# Designing a minibinder against Cmr5

The target was Cmr5, a protein associated with the type III-B CRISPR RAMP module, from a Euryarchaeota archaeon.

Target sequence, possibly a single domain: MGTTSKAIEMIDEVKKIMKIIDGNKDINKDIEESVLARIRSFPSMLQSSGLAPSLAYLLSKSDNNSYEKLWRGEKPSGKKKEELGYTIYLYVVVKFIKNEFGYEVEKWEDLIKFLREMDESKENSGVIHQFLLEFLTEFKKIGEATLEG

Starting binder, a helical minibinder of 85 residues: MSDDKEEIKSKLIKLFLDLLEILMKIKKNGDDEEDIEELESLLEDFEEILKSMDSGDGQDVSYAYEFYEAAANSVKKYKEKIKAK

The site was mostly helical. One stretch of the target supplied Pro53, Ala56, Tyr57, Leu59 and Ser60, and another supplied Trp108, Ile112, Leu115, Arg116 and Asp119. The binder met this mixed nonpolar and charged surface mainly with its first helix.

All structures and binding outcomes here were computed, and none was measured. Each design was made from, and compared with, the best one so far, called the working design.

## 1. F16N

F16N was expected to reduce affinity. The binder's Phe16, in helix 1, had rested against the target's Ala56, and with asparagine the complex could not be modelled reliably. A small polar amide probably made a poor cover for this nonpolar spot. Phenylalanine stayed.

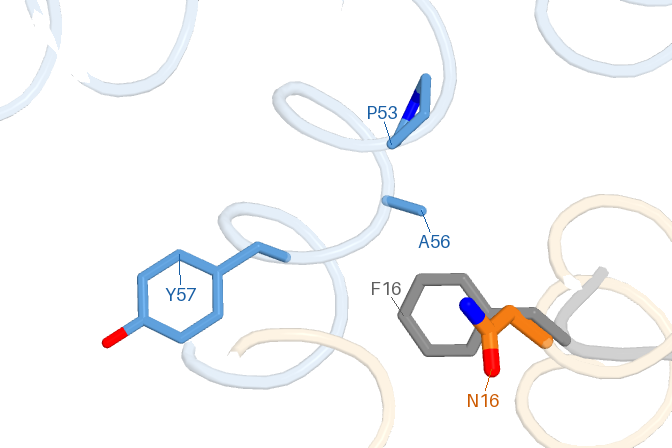
F16N with the target's Pro53, Ala56 and Tyr57; close-ups show the old side chain in gray, the new one in orange and target residues in blue. Each close-up shows one of several predicted models, with close polar atoms joined by dashes; a bond that most other predictions lack is treated as absent in the text.

## 2. I13R

I13R was expected to enhance affinity. The binder's Ile13, in helix 1, had lain against the target's Pro53 and Asp119. Arginine kept that packing and formed a salt bridge with Asp119, which likely explained the gain. Farther along, the binder's Met24 picked up the target's Leu59 and a backbone hydrogen bond with Asn64, while the binder's Lys25 reached the target's Trp108. This became the working design.

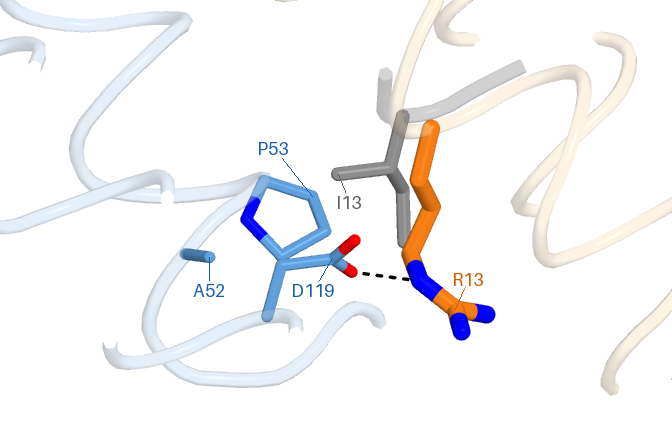
I13R with the target's Ala52, Pro53 and Asp119.

## 3. L20G

L20G was expected to reduce affinity sharply. The binder's Leu20, midway along helix 1, had nestled among the target's Ala56, Leu59, Ser60 and Ile112. The variant had no dependable binding pose. Glycine presumably left a cavity and may also have loosened the helix, so leucine was retained.

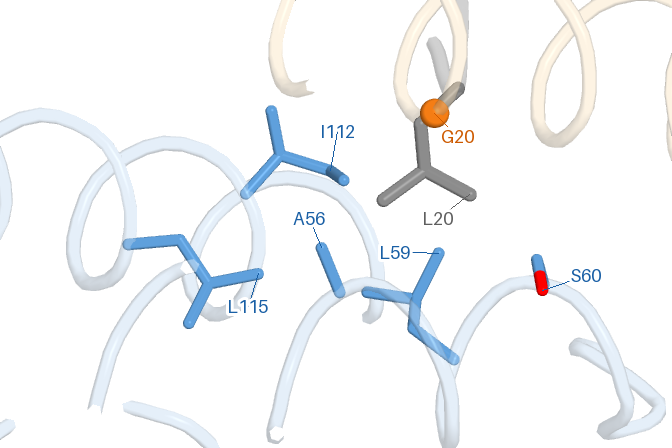
L20G with the target's Ala56, Leu59, Ser60, Ile112 and Leu115.

## 4. K51Q

With K51Q, affinity was expected to stay about the same. The binder's Lys51, in helix 2, had only grazed the target's Ser49, and glutamine brushed Ser48 and Ser49 just as lightly. Charge seemed to matter little at this edge, and the edit was not kept.

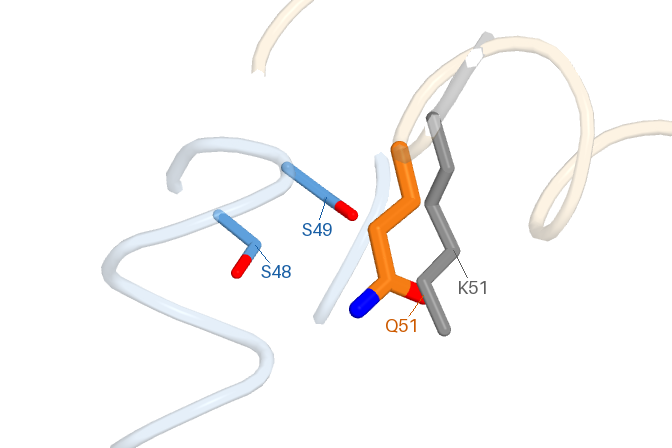
K51Q with the target's Ser48 and Ser49.

## 5. E21D

A large reduction in affinity was expected from E21D. The binder's Glu21, in helix 1, had leaned on the target's Ile112 and formed a salt bridge with Arg116. Aspartate kept the charge, yet its placement on the target was uncertain. Being one carbon shorter, it may have lacked the reach for those contacts. Glutamate stayed.

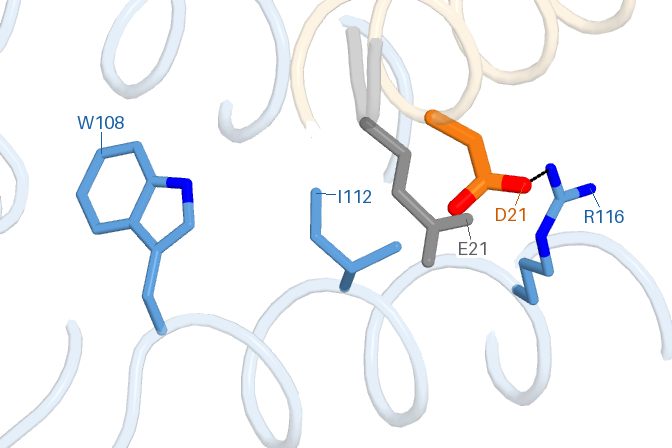
E21D with the target's Trp108, Ile112 and Arg116.

## 6. E21V

E21V was expected to reduce affinity greatly. No reliable complex emerged, and the edit was dropped. Valine might suit the target's nonpolar Ile112, but it could not replace glutamate's pairing with Arg116, and its branched shape is less favorable in a helix.

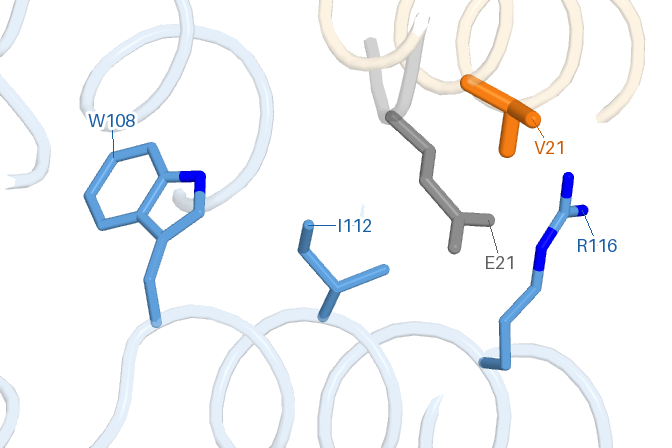
E21V with the target's Trp108, Ile112 and Arg116.

## 7. E21Q

For E21Q, the expected result was a steep reduction in affinity. Glutamine has nearly the shape of glutamate but no charge for the target's Arg116, and the binding mode became uncertain. Taken with aspartate, this suggested that both length and negative charge mattered. The working design was unchanged.

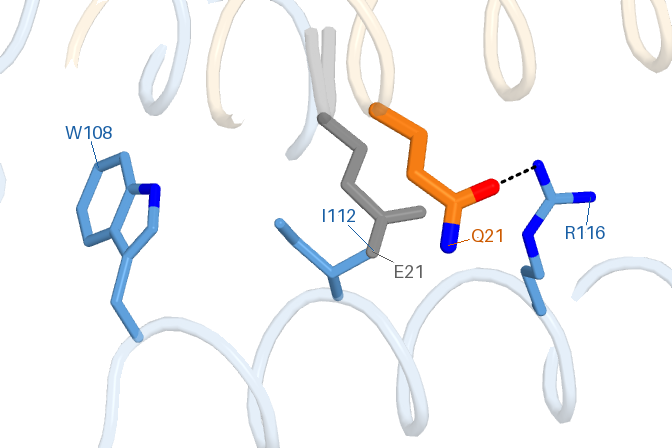
E21Q with the target's Trp108, Ile112 and Arg116.

## 8. M24F

M24F was expected to reduce affinity substantially. The binder's Met24, in helix 1, had fitted among the target's Leu59, Asn64 and Trp108, with a backbone hydrogen bond to Asn64. The variant could not be placed with confidence, perhaps because a rigid ring followed that surface less well than a flexible chain. Methionine remained.

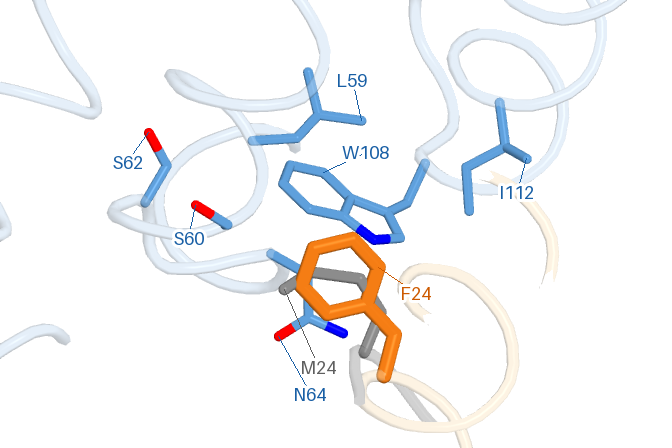
M24F with the target's Leu59, Asn64, Trp108 and neighboring residues.

## 9. L23K

Affinity was expected to fall steeply with L23K. The binder's Leu23, in helix 1, had touched the target's Ser60, and lysine gave no trustworthy pose. That modest contact hardly explained so large a loss, although a charge here might have disturbed the binder's own helix packing. The edit was discarded.

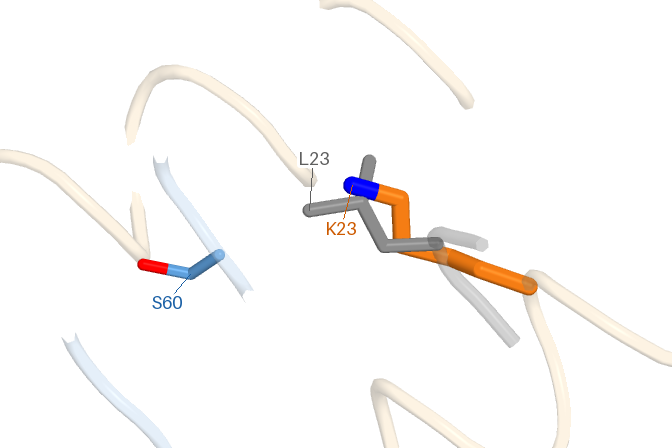
L23K with the target's Ser60.

## 10. D35L

D35L was expected to enhance affinity. Position 35, in the binder's helix 2, made no lasting contact with the target as either aspartate or leucine, so the contacts did not explain the gain. Leucine's greater preference for helices was one possible cause. The edit joined I13R in the working design.

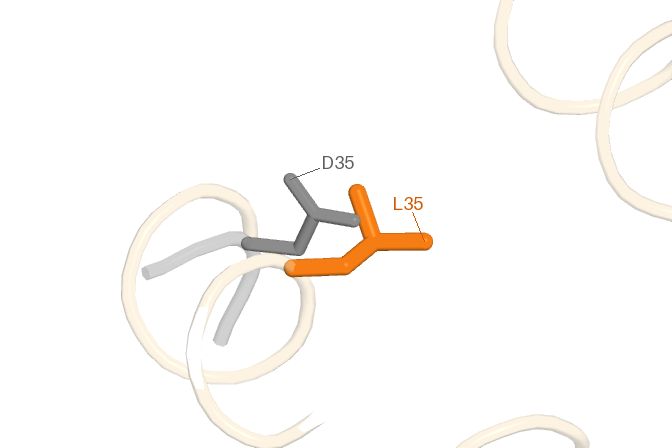
D35L, with no target residue close enough to be drawn.

## 11. K14S

K14S was expected to reduce affinity by a wide margin. The binder's Lys14, in helix 1, had formed a salt bridge with the target's Asp119, whereas the short, neutral serine only skimmed Arg116 and Asp119. The binder's Arg13 apparently could not compensate for the missing charge pair. Lysine was kept.

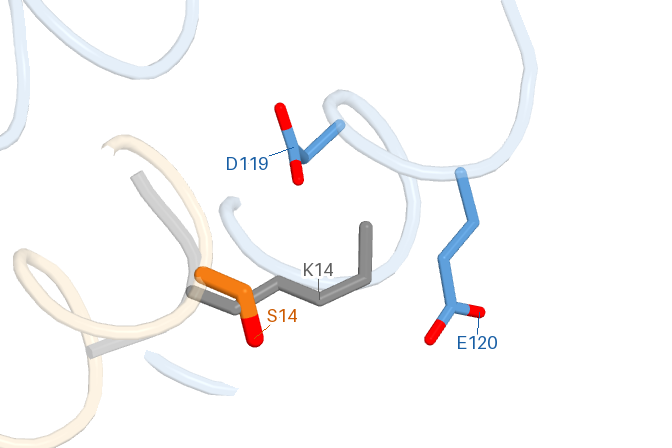
K14S with the target's Asp119 and Glu120.

## 12. E21V

E21V, now alongside the binder's Leu35, was expected to reduce affinity greatly once more. In this working design, Glu21 lay against the target's Trp108 and Ile112 and paired with Arg116. Valine again left the pose unresolved, consistent with a need for that salt bridge, and was set aside.

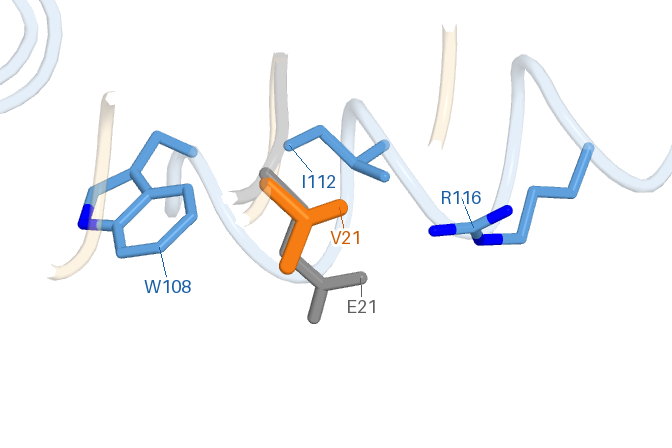
E21V, laid onto the earlier design's pose, with the target's Trp108, Ile112 and Arg116.

## 13. K25W

K25W was expected to leave affinity essentially unchanged. The binder's Lys25, in helix 1, had rested on the target's Trp108, while tryptophan made only glancing contact with Asn64 and Trp108. The larger ring apparently found no snug fit, and it was not adopted.

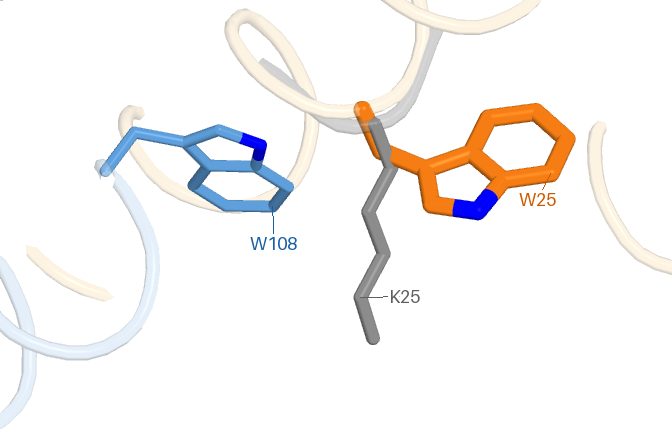
K25W with the target's Trp108.

## 14. E21R

E21R was expected to bring a large reduction in affinity. It replaced the binder's acidic partner for the target's Arg116 with another positive charge, and no credible pose was found. Repulsion may have compounded the loss of the salt bridge. Glutamate stayed in place.

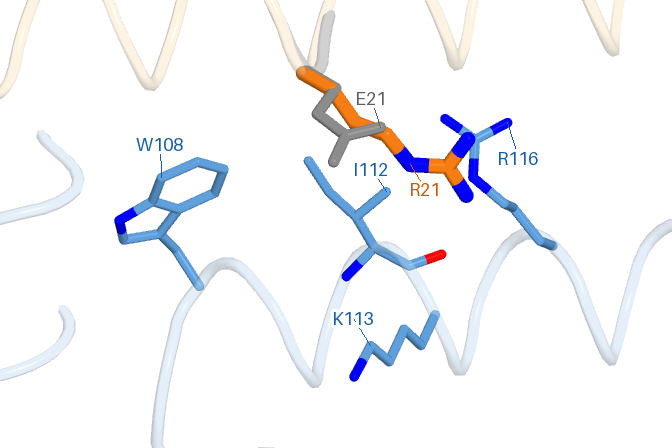
E21R, laid onto the earlier design's pose, with the target's Trp108, Ile112, Lys113 and Arg116.

## 15. K28Y

K28Y was expected to enhance affinity greatly. The binder's Lys28, late in helix 1, had scarcely reached the target's Asn64 and Trp108. Tyrosine settled against Asn64, Asn65, Glu68 and Trp108 and hydrogen bonded to Glu68. A broad ring with a polar tip appeared well matched to this partly aromatic, partly polar patch.

Elsewhere, the binder's Phe16 gained the target's Pro53 and Tyr57, and the binder's Leu20 gained the target's Ile112. In helix 2, the binder's Glu44 and Glu47 lost the target's Lys61 and Tyr57, respectively. The edit entered the working design.

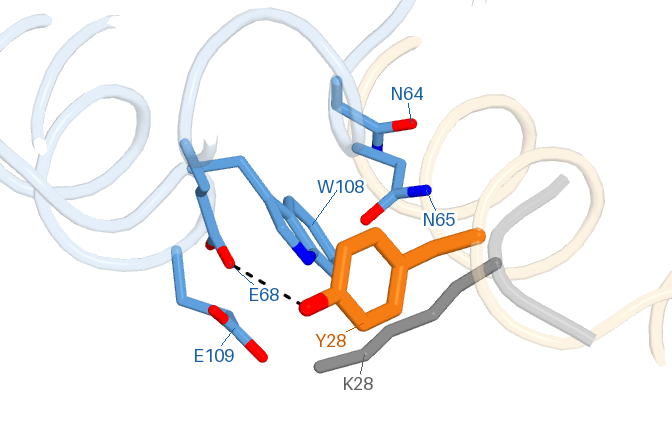
K28Y with the target's Asn64, Asn65, Glu68, Trp108 and Glu109.

## 16. Y28D

Y28D was expected to reduce affinity severely. Of the tyrosine's contacts, aspartate kept only the target's Trp108, and it brought a negative charge close to the target's Glu109. Lost packing and repulsion probably both contributed. The binder's Glu44 regained the target's Lys61, but its Phe16 and Tyr63 left the target's Pro53, and its Lys27 lost a salt bridge with the target's Glu83. Tyrosine was retained.

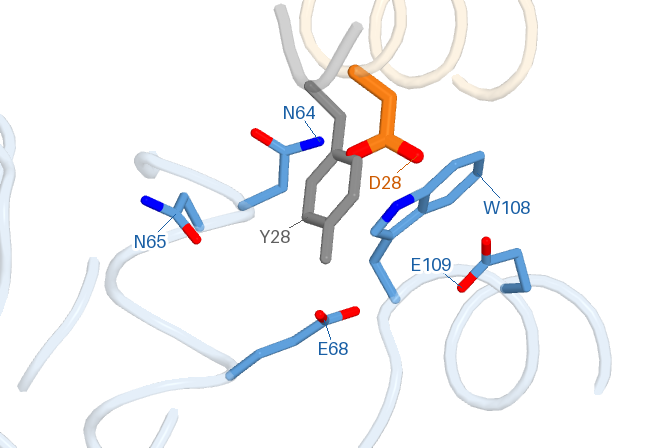
Y28D with the target's Asn64, Asn65, Glu68, Trp108 and Glu109.

## 17. R13L

Reduced affinity was expected for R13L. Leucine still lay against the target's Pro53 and Asp119 but, like the original isoleucine, offered no salt bridge, which pointed to charge as arginine's advantage. Amid other shifts, the binder's Phe16 lost the target's Pro53 and Tyr57, while the binder's Tyr28 gained a backbone hydrogen bond with the target's Asn65. Arginine stayed.

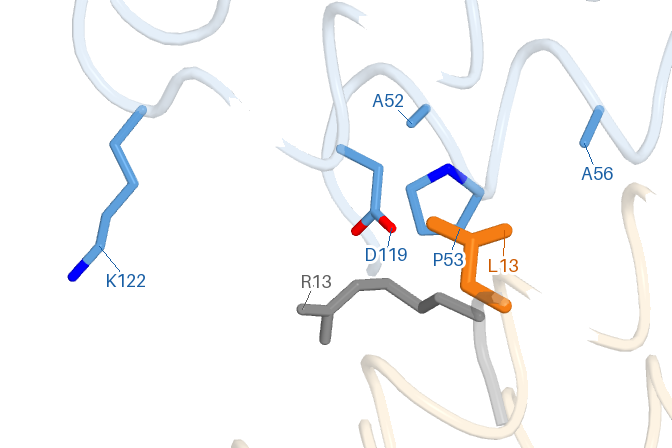
R13L with the target's Pro53, Asp119 and neighboring residues.

## 18. E21A

E21A was expected to reduce affinity drastically. Alanine removed the binder's salt bridge to the target's Arg116 and most of the side chain that had met Ile112, leaving the binding mode in doubt. Since alanine favors helices, lost contacts were a likelier cause than a weakened helix. The edit was rejected.

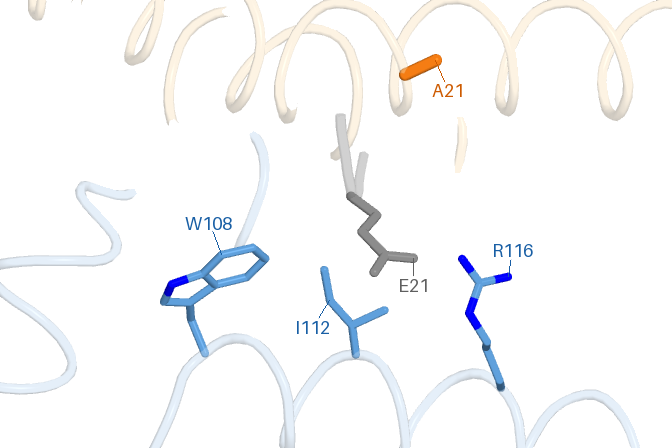
E21A, laid onto the earlier design's pose, with the target's Trp108, Ile112 and Arg116.

## 19. M24F

M24F, this time with the binder's Leu35 and Tyr28 present, was expected to reduce affinity, though less than before. Phenylalanine met the target's Leu59, Asn64 and Trp108, but the backbone hydrogen bond with Asn64 disappeared. The binder's Leu20, Lys25 and Lys27 also lost contacts with the target's Ile112, Trp108 and Ser62, respectively. The ring may have nudged the helix out of position, and methionine was kept.

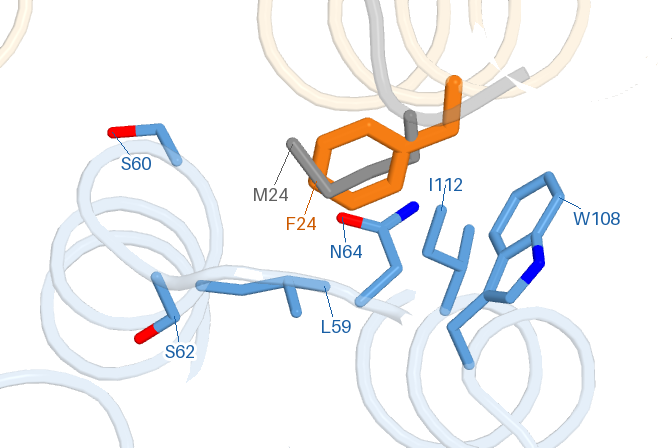
M24F with the target's Leu59, Ser62, Asn64, Trp108 and neighboring residues.

## What the target favored

The best design carried I13R/K28Y/D35L. It was expected to have much higher affinity than the starting binder, and its interface was modelled with confidence.

Final sequence: MSDDKEEIKSKLRKLFLDLLEILMKIKYNGDDEELIEELESLLEDFEEILKSMDSGDGQDVSYAYEFYEAAANSVKKYKEKIKAK

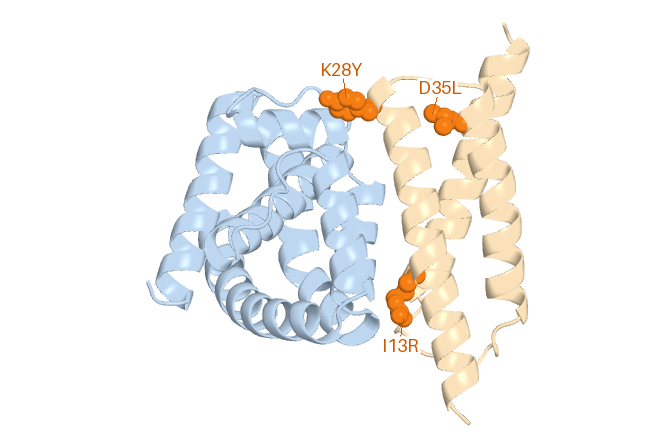
The final complex, with the target in pale blue, the binder in pale orange and the side chains changed by I13R/K28Y/D35L as orange spheres.

The predictions favored an interface carried by the binder's helix 1. At one end, it needed long, positive side chains at positions 13 and 14 for the target's Asp119. Position 21 needed glutamate, whose length and charge suited the target's Ile112 and Arg116. The binder's Leu17 and Asp18 also met Arg116, but were never varied.

In the middle, the predictions favored nonpolar binder residues: Phe16 over the target's Pro53, Ala56 and Tyr57, Leu20 between its Leu59 and Ile112, Leu23 by its Ser60, and flexible Met24 beside its Trp108. At the far end, the binder's Tyr28 gave the largest predicted gain, pairing ring packing with a hydrogen bond to the target's Glu68. The binder's Leu35 was favored for no evident interface reason, and the edits at 25 and 51 made little difference.

The changes to avoid, according to the predictions, were neutral side chains at binder positions 13 and 14, small or polar ones at 16, 20 and 23, a rigid ring at 24, a short acid at 28, and every replacement tried for Glu21.